Q: The target is a bacterial lipocalin from Sphingobacteriaceae: MDGTVQSVNLEKFSGKWYSLSSIPTGFDNNWRETTQTYRINSKGYIDILTTYRRIKDRIQQSSTAKGFIVRGTNNAAWKIQFVWPFKSDYWIIELADDYSYAVVGHPKKKWLFILSRRPFLEPKLFQDIIRRCKDKGYNTDRLVSQDHEPENSQQRIDPTL

The starting design is a 63-residue minibinder: QLSESNMSPELLEKLEVVVKFIRNHKSTWRGLTKFNLRMVFFALDMDPRDIDLMVAMLEKRLR

How does it sit?

A: The binder's third helix lays Phe35, Met39, Val40, Phe42 and Ala43 against a largely hydrophobic surface that includes target Phe27, Phe82, Val83 and Phe86. Binder Phe21 rests on the target loop from Trp84 to Phe86, and binder Asp45 hydrogen-bonds to target His106. All structures and outcomes here are predicted, not measured.

Q: With tryptophan in place of Arg49, does the binder bind more or less avidly?

A: Apparently neither; predicted binding is about the same. Neither side chain, on the fourth helix, keeps a lasting contact with the target. The starting design remains the parent sequence, which changes only when a trial improves on it.

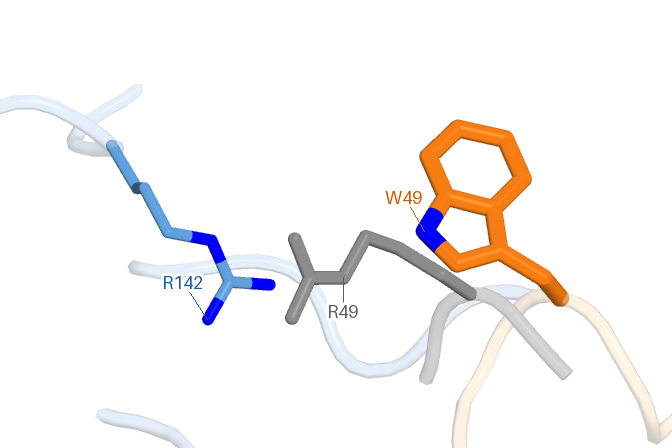
Tryptophan (orange) in place of binder Arg49 (gray), with target Arg142 (blue). Only one of the repeated predictions is pictured each time, with dashes for its possible hydrogen bonds; the text follows the consensus of the predictions, so the two can differ.

Q: Do tryptophan in place of Arg38, leucine in place of Met39 and phenylalanine in place of Val40 improve affinity?

A: No, predicted affinity drops. The original third-helix residues cover target Phe27, Phe82, Val83 and Phe86. The variant cannot be placed reliably, and no single mutation can be blamed.

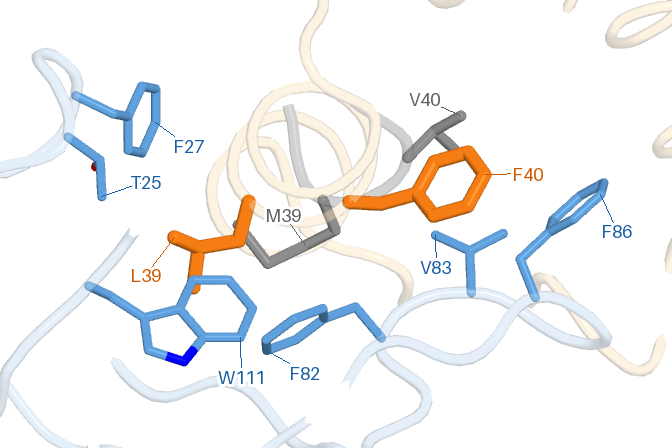
Phenylalanine in place of Val40 and leucine in place of Met39, with target Phe27, Phe82, Val83 and Phe86.

Q: Do methionine in place of Trp29, tryptophan in place of Leu44 and valine in place of Pro48 leave affinity intact?

A: Yes, computed affinity holds. Binder position 29 loosens against target Val83 and Phe86, position 44 leaves Phe86, and position 48 trades target Thr25 for Gly26 and Phe27. These shifts may be minor or may cancel out.

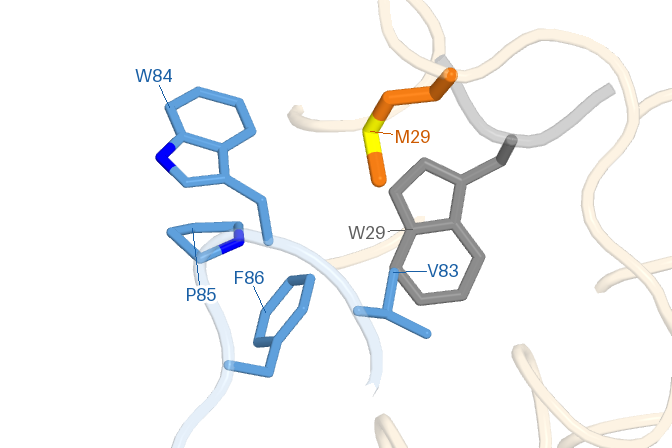
Methionine in place of Trp29, with target Val83 through Phe86.

Q: What does isoleucine in place of Phe21 do to affinity?

A: It is predicted to leave it alone. This first-helix position gives up target Trp84 but keeps Pro85 and Phe86, suggesting that a smaller hydrophobic group suffices.

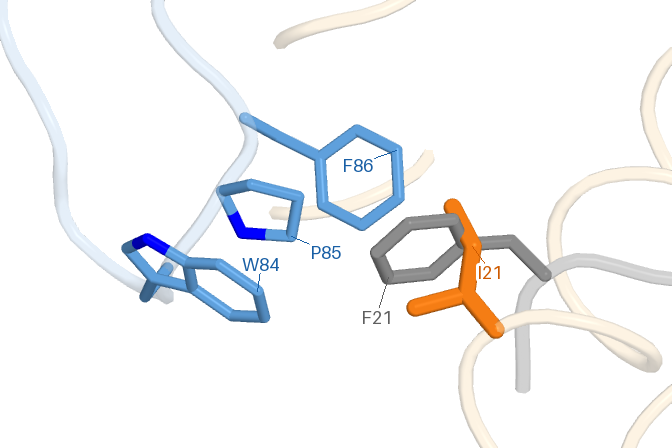
Isoleucine in place of Phe21, with target Trp84, Pro85 and Phe86.

Q: Where does phenylalanine in place of Ala43 land relative to the parent sequence?

A: Far below it in the predictions. Alanine's methyl group sits against target Phe86 and Lys87. The variant has no dependable pose, perhaps because a ring cannot fit there.

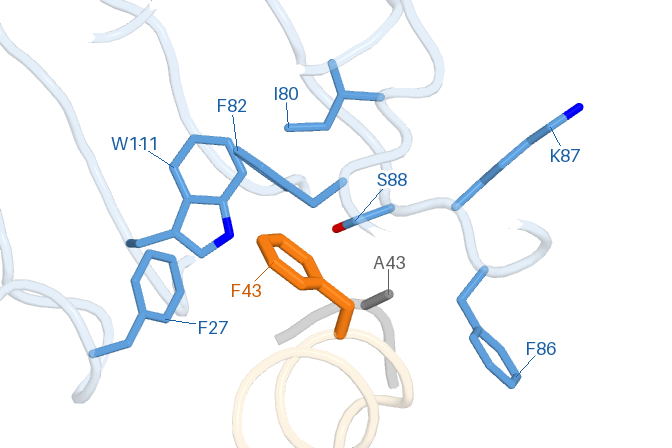
Phenylalanine in place of Ala43, with target Phe86, Lys87 and Ser88.

Q: Tell me whether leucine in place of Val40 affects binding.

A: It seems to: modelled binding weakens. Valine nestles against target Val83 and Phe86, whereas leucine leaves the binder's placement uncertain. Leucine branches farther from the backbone, which may suit this spot poorly.

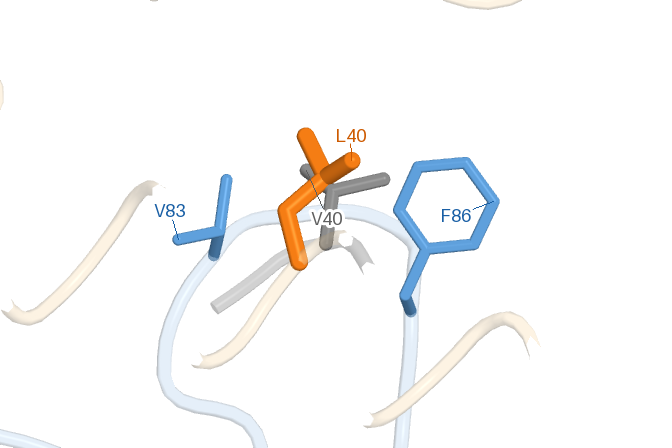
Leucine in place of Val40, with target Val83 and Phe86.

Q: With glutamine in place of Met39, is binding more or less avid?

A: Far more avid, by prediction, and this becomes the parent sequence. Glutamine keeps methionine's contacts with target Phe27 and Phe82 and adds a hydrogen bond to target Ser63. Pairing its amide with a hydroxyl among these rings plausibly explains the gain. Binder Phe42 also reaches target Phe82 and binder Ile51 meets target Gly26, while binder Asn36 eases off target Val83.

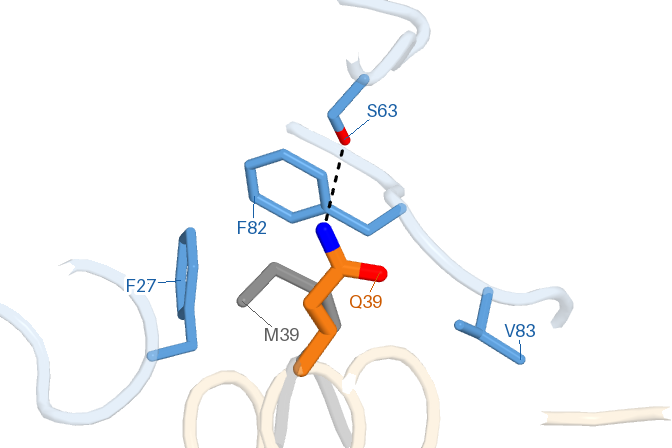
Glutamine in place of Met39, with target Phe27, Ser63 and Phe82.

Q: Does leucine in place of Asn36 improve affinity?

A: No, predicted affinity drops sharply. Asparagine, on the third helix, only grazes target Val83, while leucine presses against it. That looks favorable, so the contacts do not explain the loss.

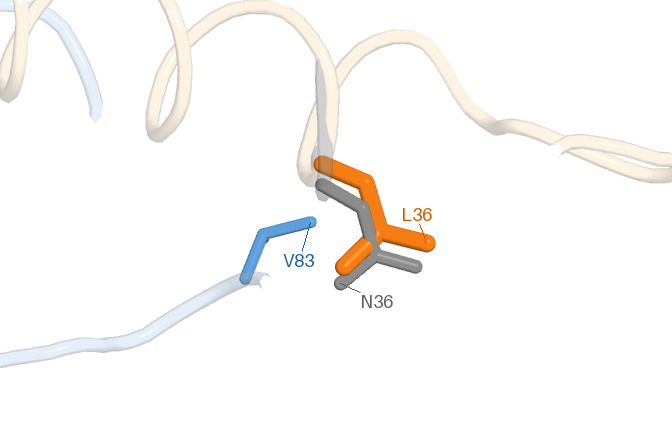
Leucine in place of Asn36, with target Val83.

Q: Does tyrosine in place of Phe35 leave affinity intact?

A: No, computed affinity falls steeply. Phenylalanine lies against target Phe27, Trp31 and Ser63. Tyrosine abandons that packing and hydrogen-bonds to Ser63, while binder Gln39 loses its own bond there, so the added hydroxyl may compete for the same partner. Binder Leu44 and Ile51 also lose contacts.

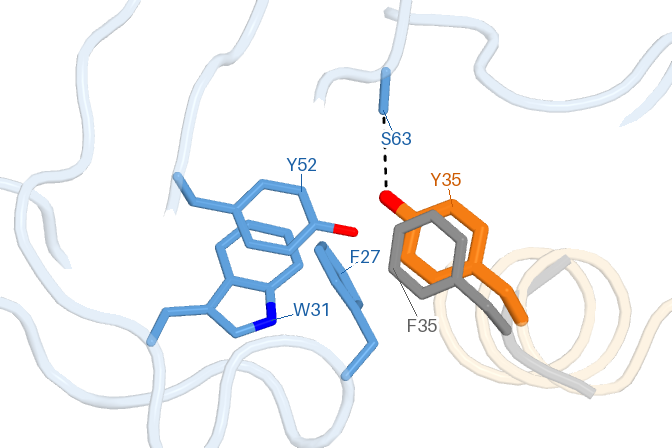
Tyrosine in place of Phe35, with target Phe27, Trp31 and Ser63.

Q: What does serine in place of Phe35 do to affinity?

A: Little, according to the prediction. Serine makes no stable contact, though binder Asn36 regains target Val83. The ring's packing on target Phe27 and Trp31 appears dispensable, suggesting that tyrosine's harm comes from interference.

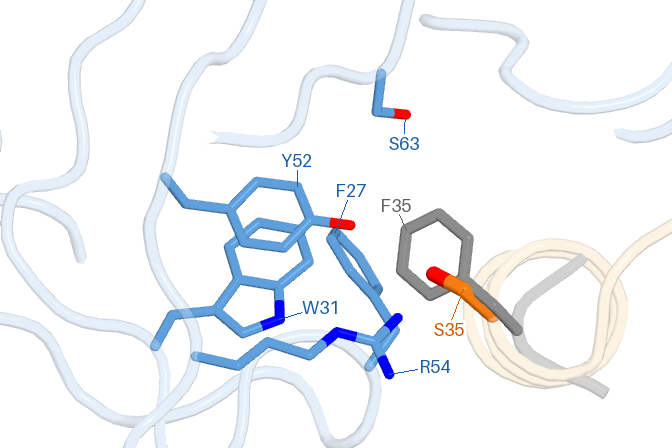
Serine in place of Phe35, with target Phe27, Trp31 and Ser63.

Q: Where does a variant with methionine in place of Trp29, isoleucine in place of Val40 and serine in place of Ala43 land?

A: Above the parent sequence in predicted binding, so all three carry forward. Binder position 29, on the second helix, moves from target Val83 and Phe86 to Trp84. Isoleucine, branched near the backbone like valine, keeps target Val83 and Phe86, and the small serine keeps target Phe86 and Lys87. The trial does not isolate which mutation helps.

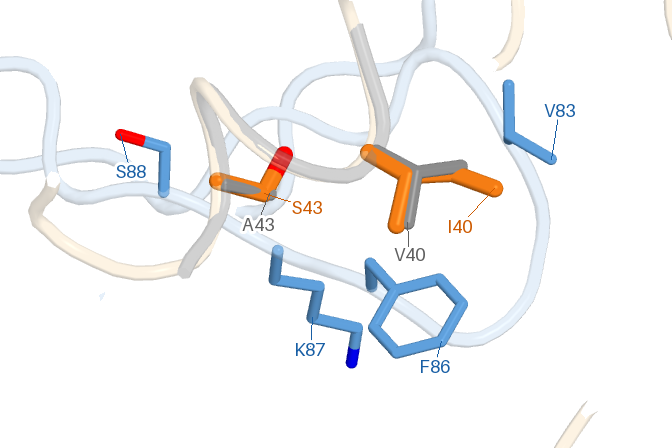
Serine in place of Ala43 and isoleucine in place of Val40, with target Val83, Phe86 and Lys87.

Q: Tell me whether glutamate in place of Arg49 affects binding.

A: It isn't predicted to. The mutation removes a positive charge near target Arg142, and binder Asp47 gains a salt bridge to target Lys110. Both sound helpful, but water may screen these charges.

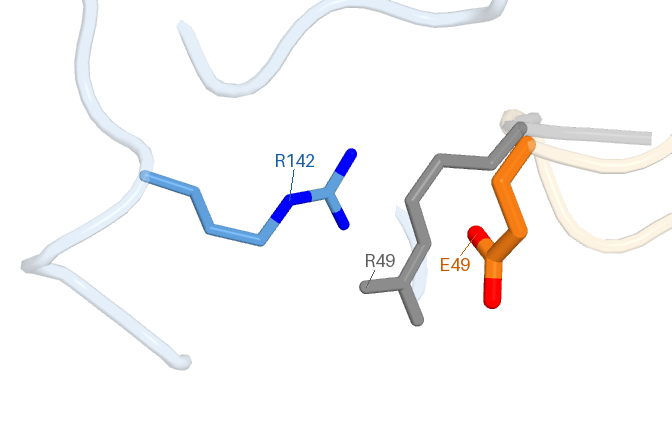
Glutamate in place of Arg49, with target Arg142.

Q: With leucine in place of Phe35, does the binder bind more or less avidly?

A: More avidly, the prediction suggests, and leucine joins the parent sequence. It keeps target Phe27 and Trp31 but no longer touches target Ser63, possibly leaving more room for binder Gln39. Binder Asp45 also gains a salt bridge to target Lys110.

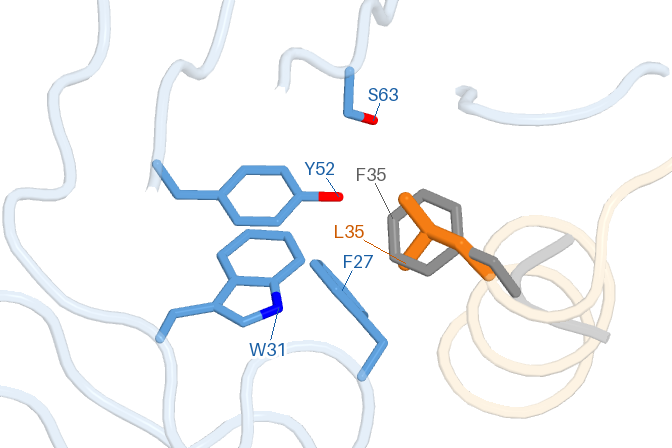
Leucine in place of Phe35, with target Phe27, Trp31 and Ser63.

Q: Do glutamate in place of Phe21, valine in place of Ile40 and tyrosine in place of Phe42 improve affinity?

A: No, predicted affinity plunges, and the binder sits differently. Its position 21 slips from target Trp84, Pro85 and Phe86 to Val83, and position 40 moves to target Gly26 and Phe27. Position 42 leaves a pocket including target Phe27, Ile80, Phe82 and Trp111 for Lys110. Valine serves in earlier designs, so the two more polar replacements are likelier causes.

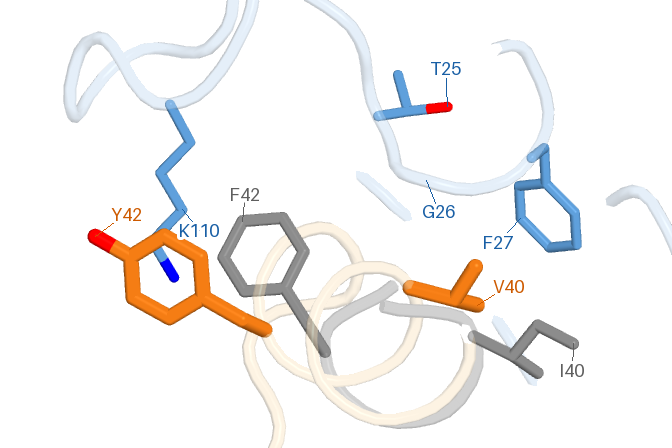
Tyrosine in place of Phe42 and valine in place of Ile40, with target Gly26, Phe27 and Lys110 and the old binder laid onto the new pose.

Q: Do isoleucine in place of Val17, lysine in place of Arg38 and glutamate in place of Arg49 leave affinity intact?

A: Yes, it is expected to hold. Binder position 17 has no lasting contact either way, and lysine leans on target Phe27 as arginine does. Glutamate again removes the like charge beside target Arg142.

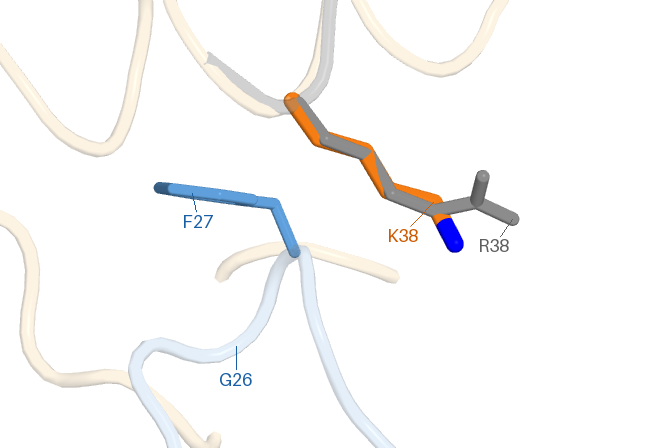
Lysine in place of Arg38, with target Gly26 and Phe27.

Q: What do methionine in place of Asn36, aspartate in place of Phe42 and tyrosine in place of Asp52 do to affinity?

A: They greatly reduce predicted affinity, and no trustworthy pose emerges. In the parent sequence, Asn36 touches target Val83 and Asp52 skims target Gly26 and Asn29. Putting a charge in the hydrophobic pocket that binder Phe42 fills is probably costly, but the other mutations may contribute.

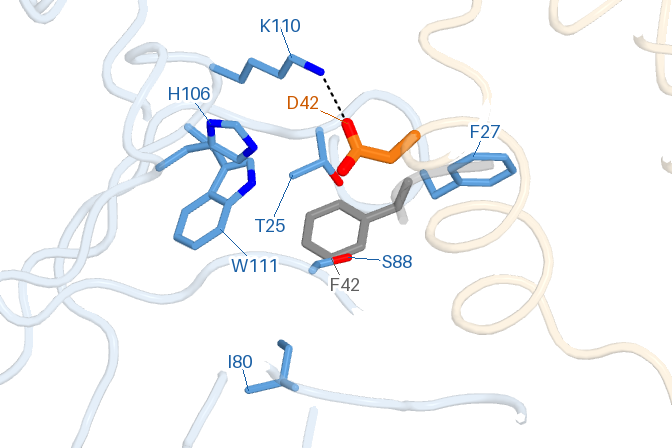
Aspartate in place of Phe42, with target Phe27, Ile80 and Trp111.

Q: Where does lysine in place of Arg38 land on its own?

A: On par with the parent sequence, as modelled. Both residues rest on target Phe27, and their long, positively charged side chains seem interchangeable here.

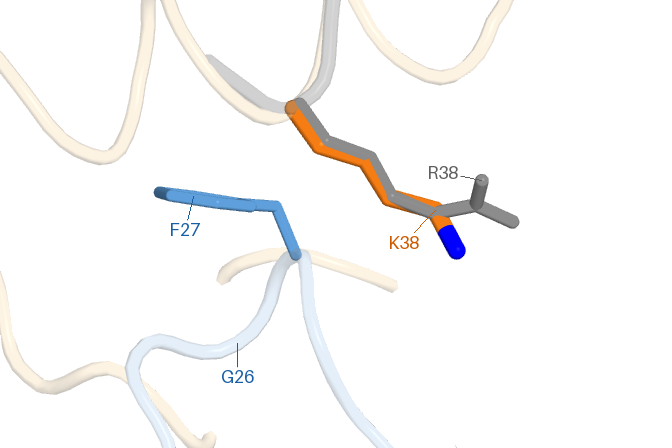
Lysine in place of Arg38, with target Gly26 and Phe27.

Q: Tell me whether glutamate in place of Arg49, alone, affects binding in this parent sequence.

A: It doesn't appear to in the prediction. Glutamate only brushes target Arg142. Binder Asp47 pairs with target Lys110 and binder Ser43 meets target Lys87, without evident benefit.

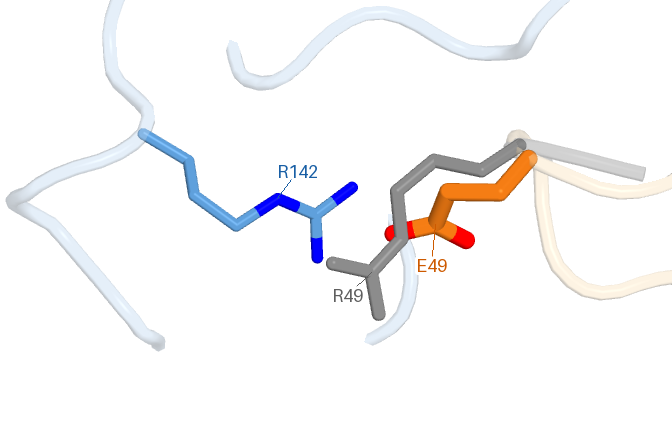
Glutamate in place of Arg49, with target Arg142.

Q: With threonine in place of Ser8, is binding more or less avid?

A: Apparently neither; computed binding looks unchanged. This loop position lies away from the target with either residue, although binder Ser43 again picks up target Lys87.

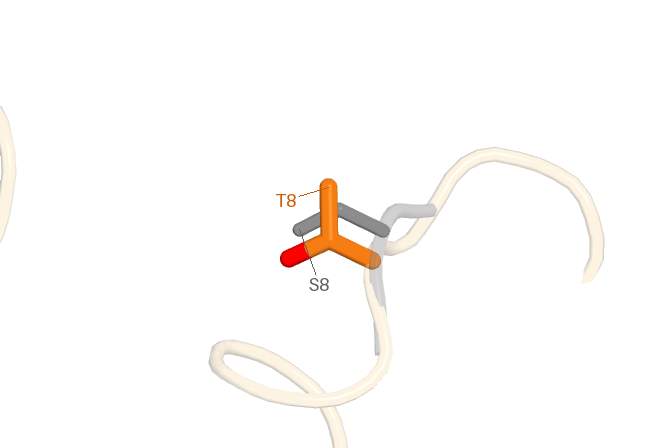
Threonine in place of Ser8, with no target residue near enough to draw.

Q: Which design is best overall?

A: The one with methionine in place of Trp29, leucine in place of Phe35, glutamine in place of Met39, isoleucine in place of Val40 and serine in place of Ala43. It is predicted to bind far better than the start, with a confidently modelled interface.

Its sequence is: QLSESNMSPELLEKLEVVVKFIRNHKSTMRGLTKLNLRQIFFSLDMDPRDIDLMVAMLEKRLR

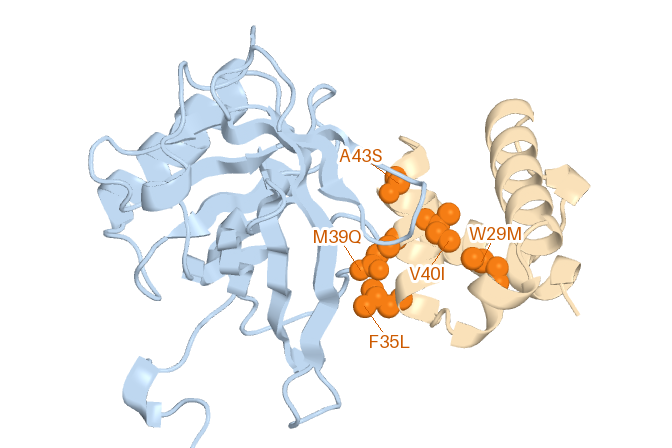
The final complex, with the target pale blue, the binder pale orange and the changed side chains as orange spheres.

Q: What does this target want from a binder?

A: The predictions favor a closely fitted third helix. Binder Phe42 fills the aromatic pocket, Gln39 combines packing with a hydrogen bond to target Ser63, and Leu35 covers target Phe27 and Trp31. Beside target Phe86, they favor valine or isoleucine at binder position 40 and a small alanine or serine at 43. Around this core, a hydrophobic residue at binder position 21 covers target Pro85 and Phe86, while binder Asp45 engages target His106, Lys108 and Lys110.

They disfavor tyrosine at binder position 35, leucine at 36 or 40, a bulky ring at 43 and, judging only from combined mutations, more polar residues at 21 or 42. Changing the charge at binder position 49 brings no predicted gain.